The target was a KOW domain-containing protein from a Clostridiaceae bacterium. Its site spanned several strands and adjoining loops, rich in lysine and arginine, with a tryptophan available for packing.

Target sequence: MKAYCIFCKTGSENYVKQQVNKIDNAIEAIVPVRVLWEKCKGKWETRERLLLPGYVFLYYEGDLPDDTLRVLIRQYRLLEYDTGKKELWGYDYNYAMWIYSHNGRIEVSRALFEGDMVKVIDGPLADGIGKIIKLDRHKRRAWVEFEFAGKIFRVSLSVVDITPY

Starting minibinder, 84 residues: MSLEELFEDFDEDEIIKKLSDDETEEIHEKYQKALDKLNEAVFKYGKDLSDEDDGIVAILLQGGGANSEKIKQIEKVINFLENQ

Predicted complex (target, then binder):
Amino acid sequence: MKAYCIFCKTGSENYVKQQVNKIDNAIEAIVPVRVLWEKCKGKWETRERLLLPGYVFLYYEGDLPDDTLRVLIRQYRLLEYDTGKKELWGYDYNYAMWIYSHNGRIEVSRALFEGDMVKVIDGPLADGIGKIIKLDRHKRRAWVEFEFAGKIFRVSLSVVDITPY
Amino acid sequence: MSLEELFEDFDEDEIIKKLSDDETEEIHEKYQKALDKLNEAVFKYGKDLSDEDDGIVAILLQGGGANSEKIKQIEKVINFLENQ
Repeated sequence: MKAYCIFCKTGSENYVKQQVNKIDNAIEAIVPVRVLWEKCKGKWETRERLLLPGYVFLYYEGDLPDDTLRVLIRQYRLLEYDTGKKELWGYDYNYAMWIYSHNGRIEVSRALFEGDMVKVIDGPLADGIGKIIKLDRHKRRAWVEFEFAGKIFRVSLSVVDITPY
Repeated sequence: MSLEELFEDFDEDEIIKKLSDDETEEIHEKYQKALDKLNEAVFKYGKDLSDEDDGIVAILLQGGGANSEKIKQIEKVINFLENQ
């Protein structure tokens, strides 16, 4: 499987996803979201928020047809490396495949806490993507730092403390 | 003072539903920068926010269509966080 990334204006992600599917319905387009525990009006609820505003990930089995790629390039700004290559590789590919492996929906992870130490037991953070750089136990959040397309991102992801007593 | 008091008539549904009708490149760039700055301010200063104030921040961080009112609201929150 090969992966690509479209950069778009924040707010246009789902529209871009729909348009890409019309161009070639064999392309799987994902607008990744994170599932967060948020307290709204005194109640804890799960909410979906964008993981990366302005980013749409594309996945294709085999080589993307040249004609399809030309249409995409004419309409959208694709991530392009210095070599002119648009296929994600290295860490960028691993990040895109992490998103894909969770169906674009980064669910709450479960973790054990011991003092200031955290051990992720299961969920998306157990896959080792990025680095946990800050914990907020009261808000059930971990701040994760990762690099994608040469840019550093800091994203707040939900964690549930399953530590016994 | 809390963010909830600063935004006494704040309505999550109205903010989420607002679509951009200011489609200039300048507004989109300002909006993206404002979102990035808000996320950084929350990372640095947001741990002491109440649950209600976190809700306001989460709605503003959601993104969606750019407009000048969202940018103004984000800037108010950034100033609040940096001066608490």

All structures and outcomes here were computed, and none has been tested experimentally. The binder's second helix ran from target Lys9 and Thr10 to the strands around target Trp143, while its third helix met target Lys39, Arg49 and Lys139. Each binder mutant was compared with the parent sequence, meaning the best design at that point.

The first mutation, p.Gly55Arg, replaced a third-helix glycine that had no steady target contact. Its predicted effect on binding was favorable. The arginine formed salt bridges with target Glu38 and Glu45 and rested against Cys40, while binder Glu12 paired with target Arg49. These gains apparently outweighed the nearby like charges of target Arg47 and Arg49. The mutation was kept.

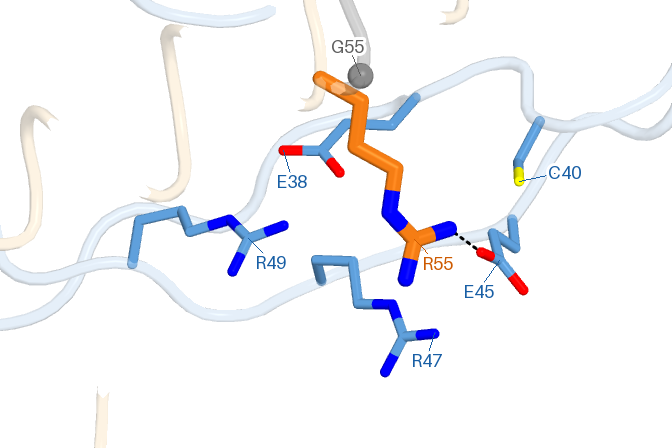
Binder p.Gly55Arg, with the old residue in gray, the new one in orange, and target Glu38, Cys40, Glu45, Arg47 and Arg49 in blue. The close-ups each come from a single predicted structure, whose polar contacts are dashed; a bond that most other predictions lack is treated as absent in the text.

The next mutant combined p.Ala58Asp and p.Gly64Leu. Ala58, in the third helix, had grazed target Glu38 and Arg49, and the loop backbone at Gly64 had hydrogen-bonded to target Thr10. Against the target, this form was predicted to perform on a par with the parent sequence, which stayed unchanged. Asp58 lay against target Leu36 and Glu38 and paired with Arg141, so attraction to the arginine may have been offset by repulsion from the glutamate. Leu64 only brushed target Gly11, with which binder Gly63 gained a backbone hydrogen bond.

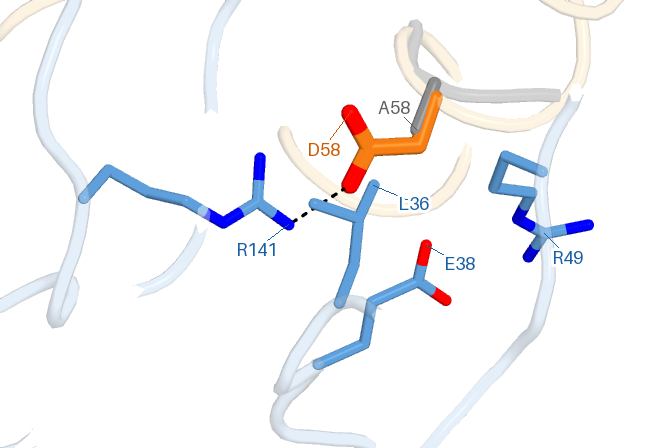
Binder p.Ala58Asp with target Leu36, Glu38, Arg49 and Arg141.

In the second helix, p.Phe43Met replaced a ring that had packed against target Ile133, Lys134, Trp143 and Arg154. Predicted affinity fell far below that of the parent sequence, and the mutation was dropped. The mutant could not be placed reliably on the target. A flexible methionine probably could not replace the broad, rigid face of the ring.

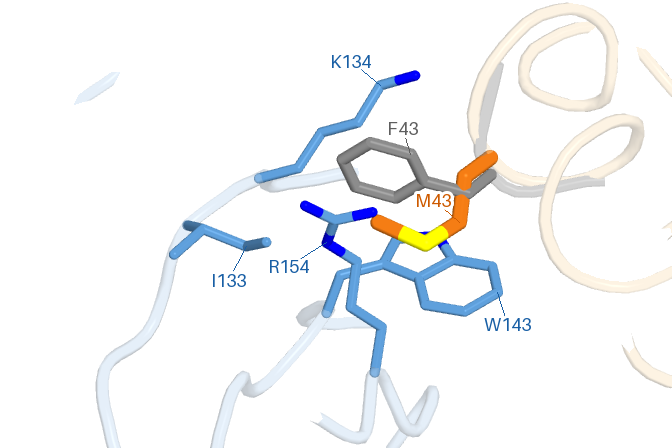
Binder p.Phe43Met, overlaid on the parent's pose, with target Ile133, Lys134, Trp143 and Arg154.

The mutation p.Glu52Trp changed a third-helix glutamate in light contact with target Lys39, Cys40 and Lys41. Set against the parent sequence, this variant was a far weaker predicted binder and was discarded. No dependable bound arrangement emerged. The indole may have been too bulky, or the acid may have usefully complemented the lysines.

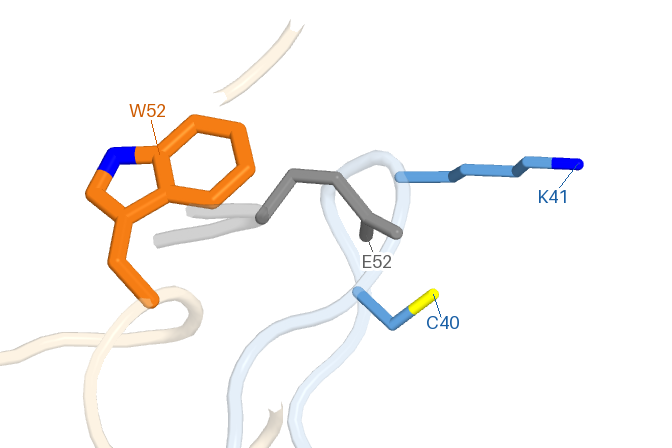
Binder p.Glu52Trp, overlaid on the parent's pose, with target Cys40 and Lys41.

In a binder loop, p.Glu23Leu replaced a glutamate at the edge of target Lys9 and Thr10. It was computed to be strongly unfavorable for binding and was not kept. The binding mode was uncertain, and the faint original contacts explained little, although losing a negative charge near target Lys9 may have mattered.

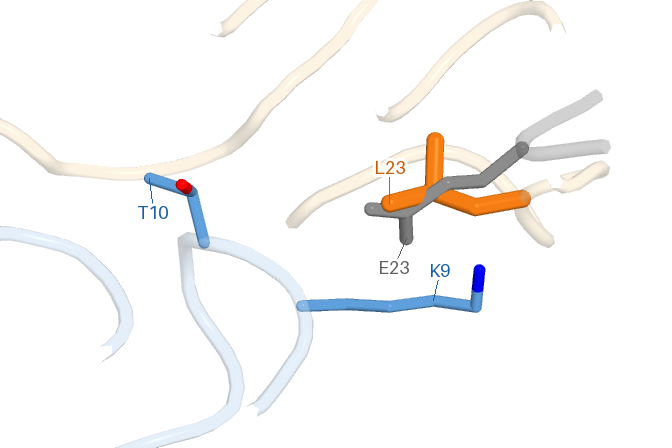
Binder p.Glu23Leu with target Lys9 and Thr10.

The loop mutations p.Leu19Pro and p.Lys47Asp came together. Leu19 had made no lasting target contact, and the backbone of Lys47 had hydrogen-bonded to target Lys139. With both in place, the binder was expected to bind better, and it became the parent sequence. Asp47 kept the backbone bond and added a salt bridge to target Lys134, while Pro19 had no steady partner. Reversing a charge beside target lysines was the likelier explanation, but neither mutation was tested alone.

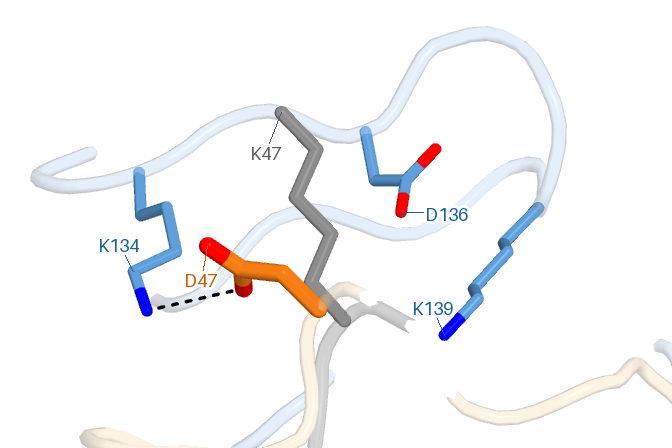
Binder p.Lys47Asp with target Lys134, Asp136 and Lys139.

Another mutant joined p.Phe43Ile with p.Asp47Glu, changing both the ring beside target Ile133 and Trp143 and the acid paired with target Lys134. The modelled effect on binding was severely detrimental, and neither was retained. Ile43 still packed against target Trp143 and Arg154 but no longer against Ile133 or Lys134. Glu47 touched target Lys134 without the salt bridge. Either loss could have been responsible, and a new bridge from binder Glu23 to target Lys9 evidently did not compensate.

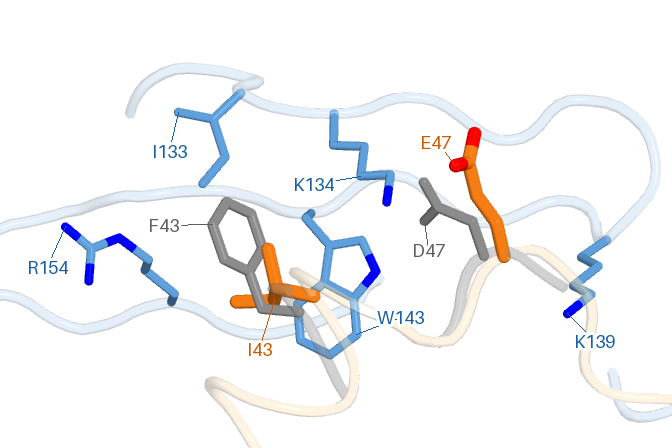
Binder p.Phe43Ile and p.Asp47Glu with target Ile133, Lys134, Lys139, Trp143 and Arg154.

Near the binder's amino terminus, p.Phe7Leu altered a loop residue with no persistent target contact. This form performed about as well as the parent sequence in the predictions and was not adopted. Leu7 also stayed off the target, which probably explained the tolerance. Target Thr10 exchanged a hydrogen bond from binder Gln32 for one from the backbone of binder Gly64.

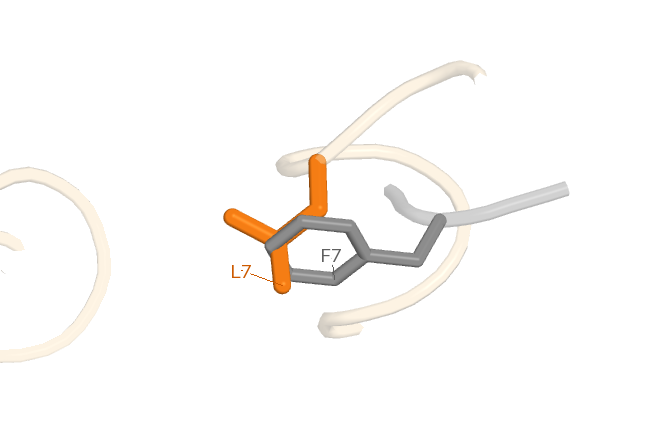
Binder p.Phe7Leu, with no target residue near enough to draw.

Next, p.Leu35Ser accompanied p.Asp54Tyr. Leu35, in the second helix, had skimmed target Thr10, and Asp54, in the third, had formed a salt bridge with target Lys139. Predicted affinity was essentially retained, and the parent sequence stood. Ser35 made no steady contact, while Tyr54 lay against target Lys139 and Arg141 and hydrogen-bonded to Trp143 and Ser156. The tyrosine's contacts may have balanced the lost bridge and leucine, though the separate effects were unknown.

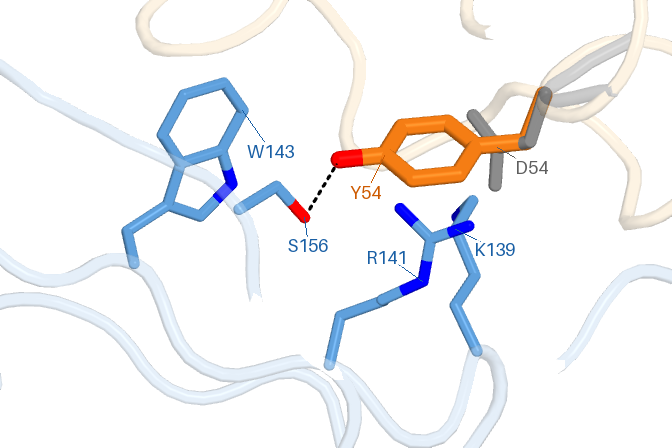
Binder p.Asp54Tyr with target Lys139, Arg141, Trp143 and Ser156.

The mutation p.Ile59Ala shortened a third-helix side chain that had just reached target Arg49. The variant was modelled as a roughly equivalent binder to the parent sequence and was not carried forward. Alanine kept the same marginal contact, suggesting that the larger side chain had added little.

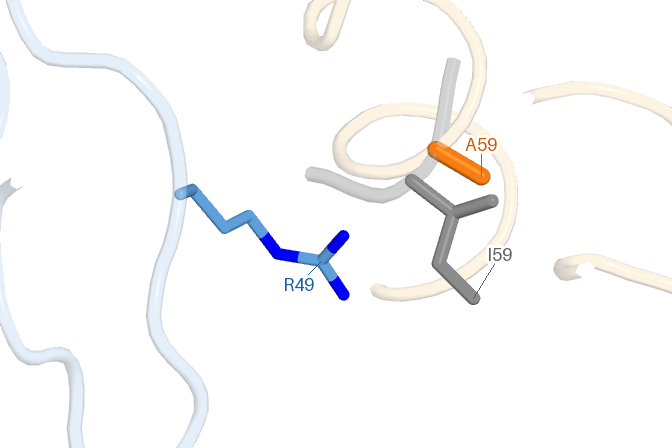
Binder p.Ile59Ala with target Arg49.

In the first helix, p.Ile16Leu replaced another residue in slight contact with target Arg49. It was predicted to be favorable for binding and entered the parent sequence. Leu16 itself had no steady target contact, but binder Pro19 now packed against target Lys9, Thr10 and Gly11. Binder Glu25 lost its bridge to target Lys9, and binder Tyr31 and Arg55 lost their packing against target Thr10 and Cys40, respectively. The benefit seemed indirect, perhaps arising from a shift in how the proline's loop was seated.

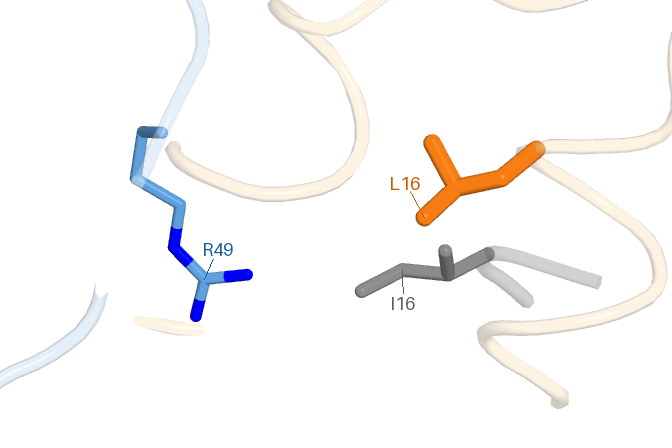
Binder p.Ile16Leu with target Arg49.

The following mutant carried p.Glu23Gly and p.His28Tyr. Loop residue Glu23 and second-helix His28 had both rested on target Lys9, and Glu23 had also made a backbone hydrogen bond to it. With these mutations in place, the binder was expected to bind far worse, so they were set aside. Tyr28 still met target Lys9, but Gly23 did not, and binder Pro19 lost its packing. Glycine may have loosened the loop, although a contribution from the tyrosine could not be excluded.

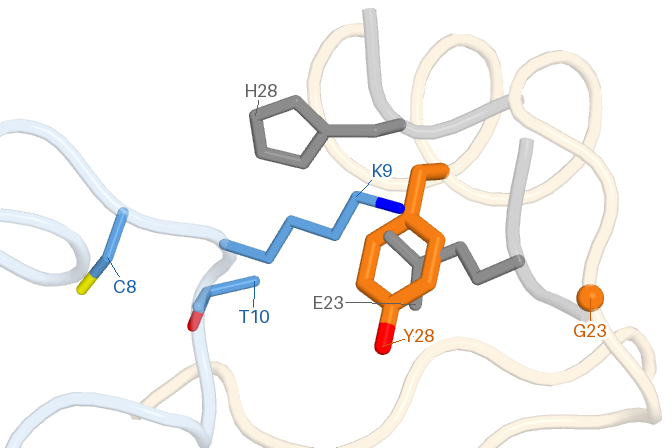
Binder p.His28Tyr and p.Glu23Gly with target Cys8, Lys9 and Thr10.

The pair p.Gln32Asp and p.Gly65Asp placed acids near target Thr10, which second-helix Gln32 had hydrogen-bonded and loop residue Gly65 had lightly touched. The computed effect on binding was strongly detrimental, and the pair was rejected. Asp32 kept the hydrogen bond and Asp65 grazed target Thr10 and Gly11, but binder Pro19 again lost its packing. Charges beside this uncharged stretch may have disturbed the fit, with neither mutation individually implicated.

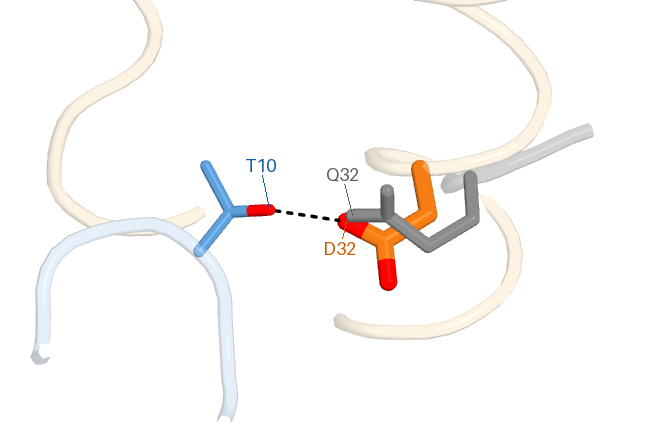
Binder p.Gln32Asp with target Thr10.

Aromatic rings were introduced by p.Glu25Tyr in the second helix and p.Leu61Phe in the third, where the old residues had only brushed target Lys9 and Pro53, respectively. This form was predicted to perform far worse than the parent sequence and was not kept. Tyr25 packed against target Lys9 and Arg77, and Phe61 against target Pro53, while binder Pro19 no longer sat on the target loop. Either ring may have gained its contacts at the expense of a better overall arrangement.

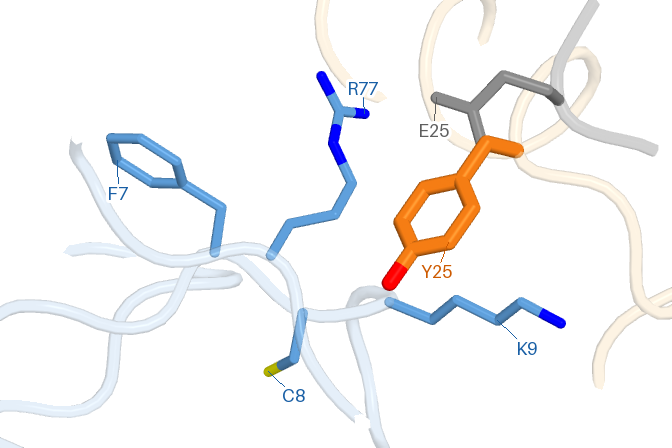
Binder p.Glu25Tyr with target Phe7, Cys8, Lys9 and Arg77.

On its own, p.Leu61Tyr replaced the same leucine at the fringe of target Pro53. Predicted affinity was greatly diminished versus the parent sequence, so leucine stayed. Tyr61 packed against target Pro53, and binder Pro19 lost its hold on target Lys9, Thr10 and Ser12. This suggested that a large ring at position 61 was enough to unseat the binder's loop.

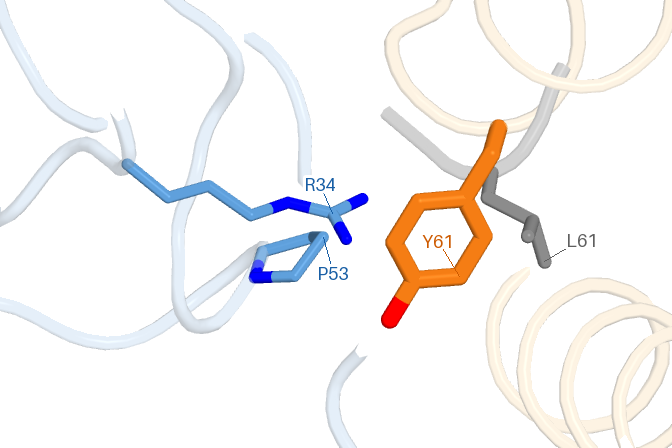
Binder p.Leu61Tyr with target Arg34 and Pro53.

In the second helix, p.Asp36Ser removed an acid that had formed a salt bridge with target Lys151. Beside the parent sequence, the variant was a comparable predicted binder and was not adopted. Ser36 found no steady partner. The bridge probably contributed little, as is common when water competes for both charges.

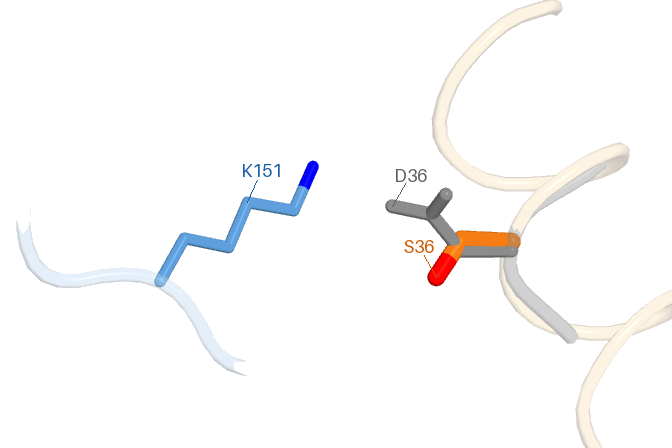
Binder p.Asp36Ser with target Lys151.

The mutation p.Pro19Glu replaced the loop proline lying across target Lys9, Thr10, Gly11 and Ser12. It was modelled as highly unfavorable for binding and was dropped. Glu19 made no lasting contact, and binder Glu23 lost its contacts with target Lys9, although binder Arg55 regained its salt bridges. Proline's compact ring and restricted backbone had probably held this loop against the target.

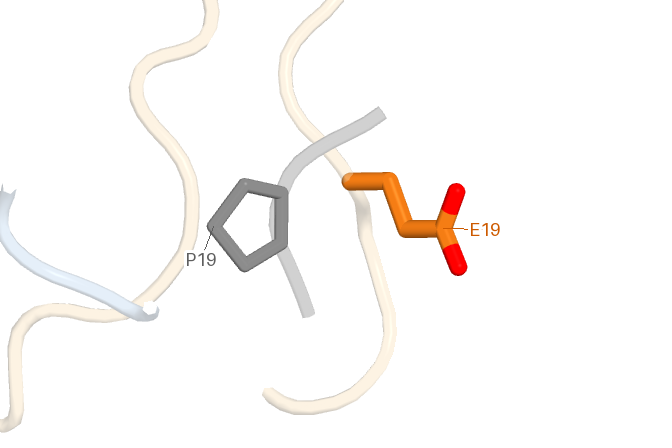
Binder p.Pro19Glu, with the parent overlaid on the mutant's pose and no target residue near enough to draw.

The best design overall carried p.Ile16Leu, p.Leu19Pro, p.Lys47Asp and p.Gly55Arg. It was predicted to bind far better than the starting design, and its interface was modelled with confidence.

Final sequence: MSLEELFEDFDEDEILKKPSDDETEEIHEKYQKALDKLNEAVFKYGDDLSDEDDRIVAILLQGGGANSEKIKQIEKVINFLENQ

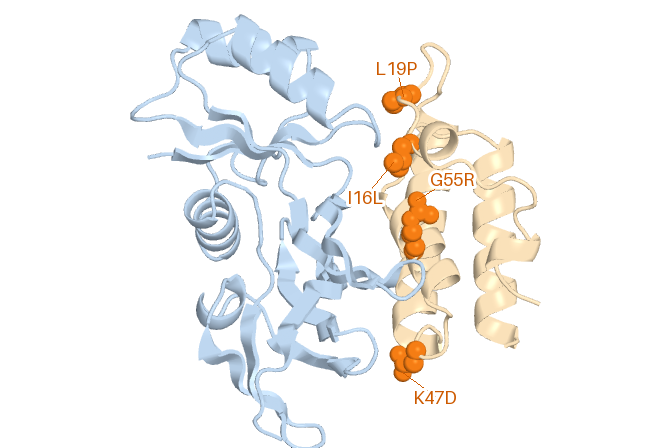
The final complex, with the target in pale blue, the binder in pale orange and side chains that differ from the start as orange spheres.

The predictions favored a binder that held both ends of the site. At the strands around target Trp143, they favored phenylalanine at binder position 43, alongside binder Asn39 and Val42. Methionine there fared far worse, as did isoleucine when combined with p.Asp47Glu. At the target loop from Lys9 to Ser12, they favored binder Pro19, supported by Leu16 and Glu23. Once the proline's packing had formed, every mutant that lost it was predicted to bind far worse, whatever contacts it gained.

Among the charges, the predictions favored keeping binder Glu52 over tryptophan and placing aspartate at 47 near target Lys134, though that aspartate was never tested alone. Arginine at binder position 55 helped when introduced, but its salt bridges were not steady features of the final complex. Binder positions 7, 36 and 59 tolerated the smaller residues tried. The predictions argued against an aromatic ring at 61, against removing the glutamate at 23, and against adding acids at 32 and 65 together.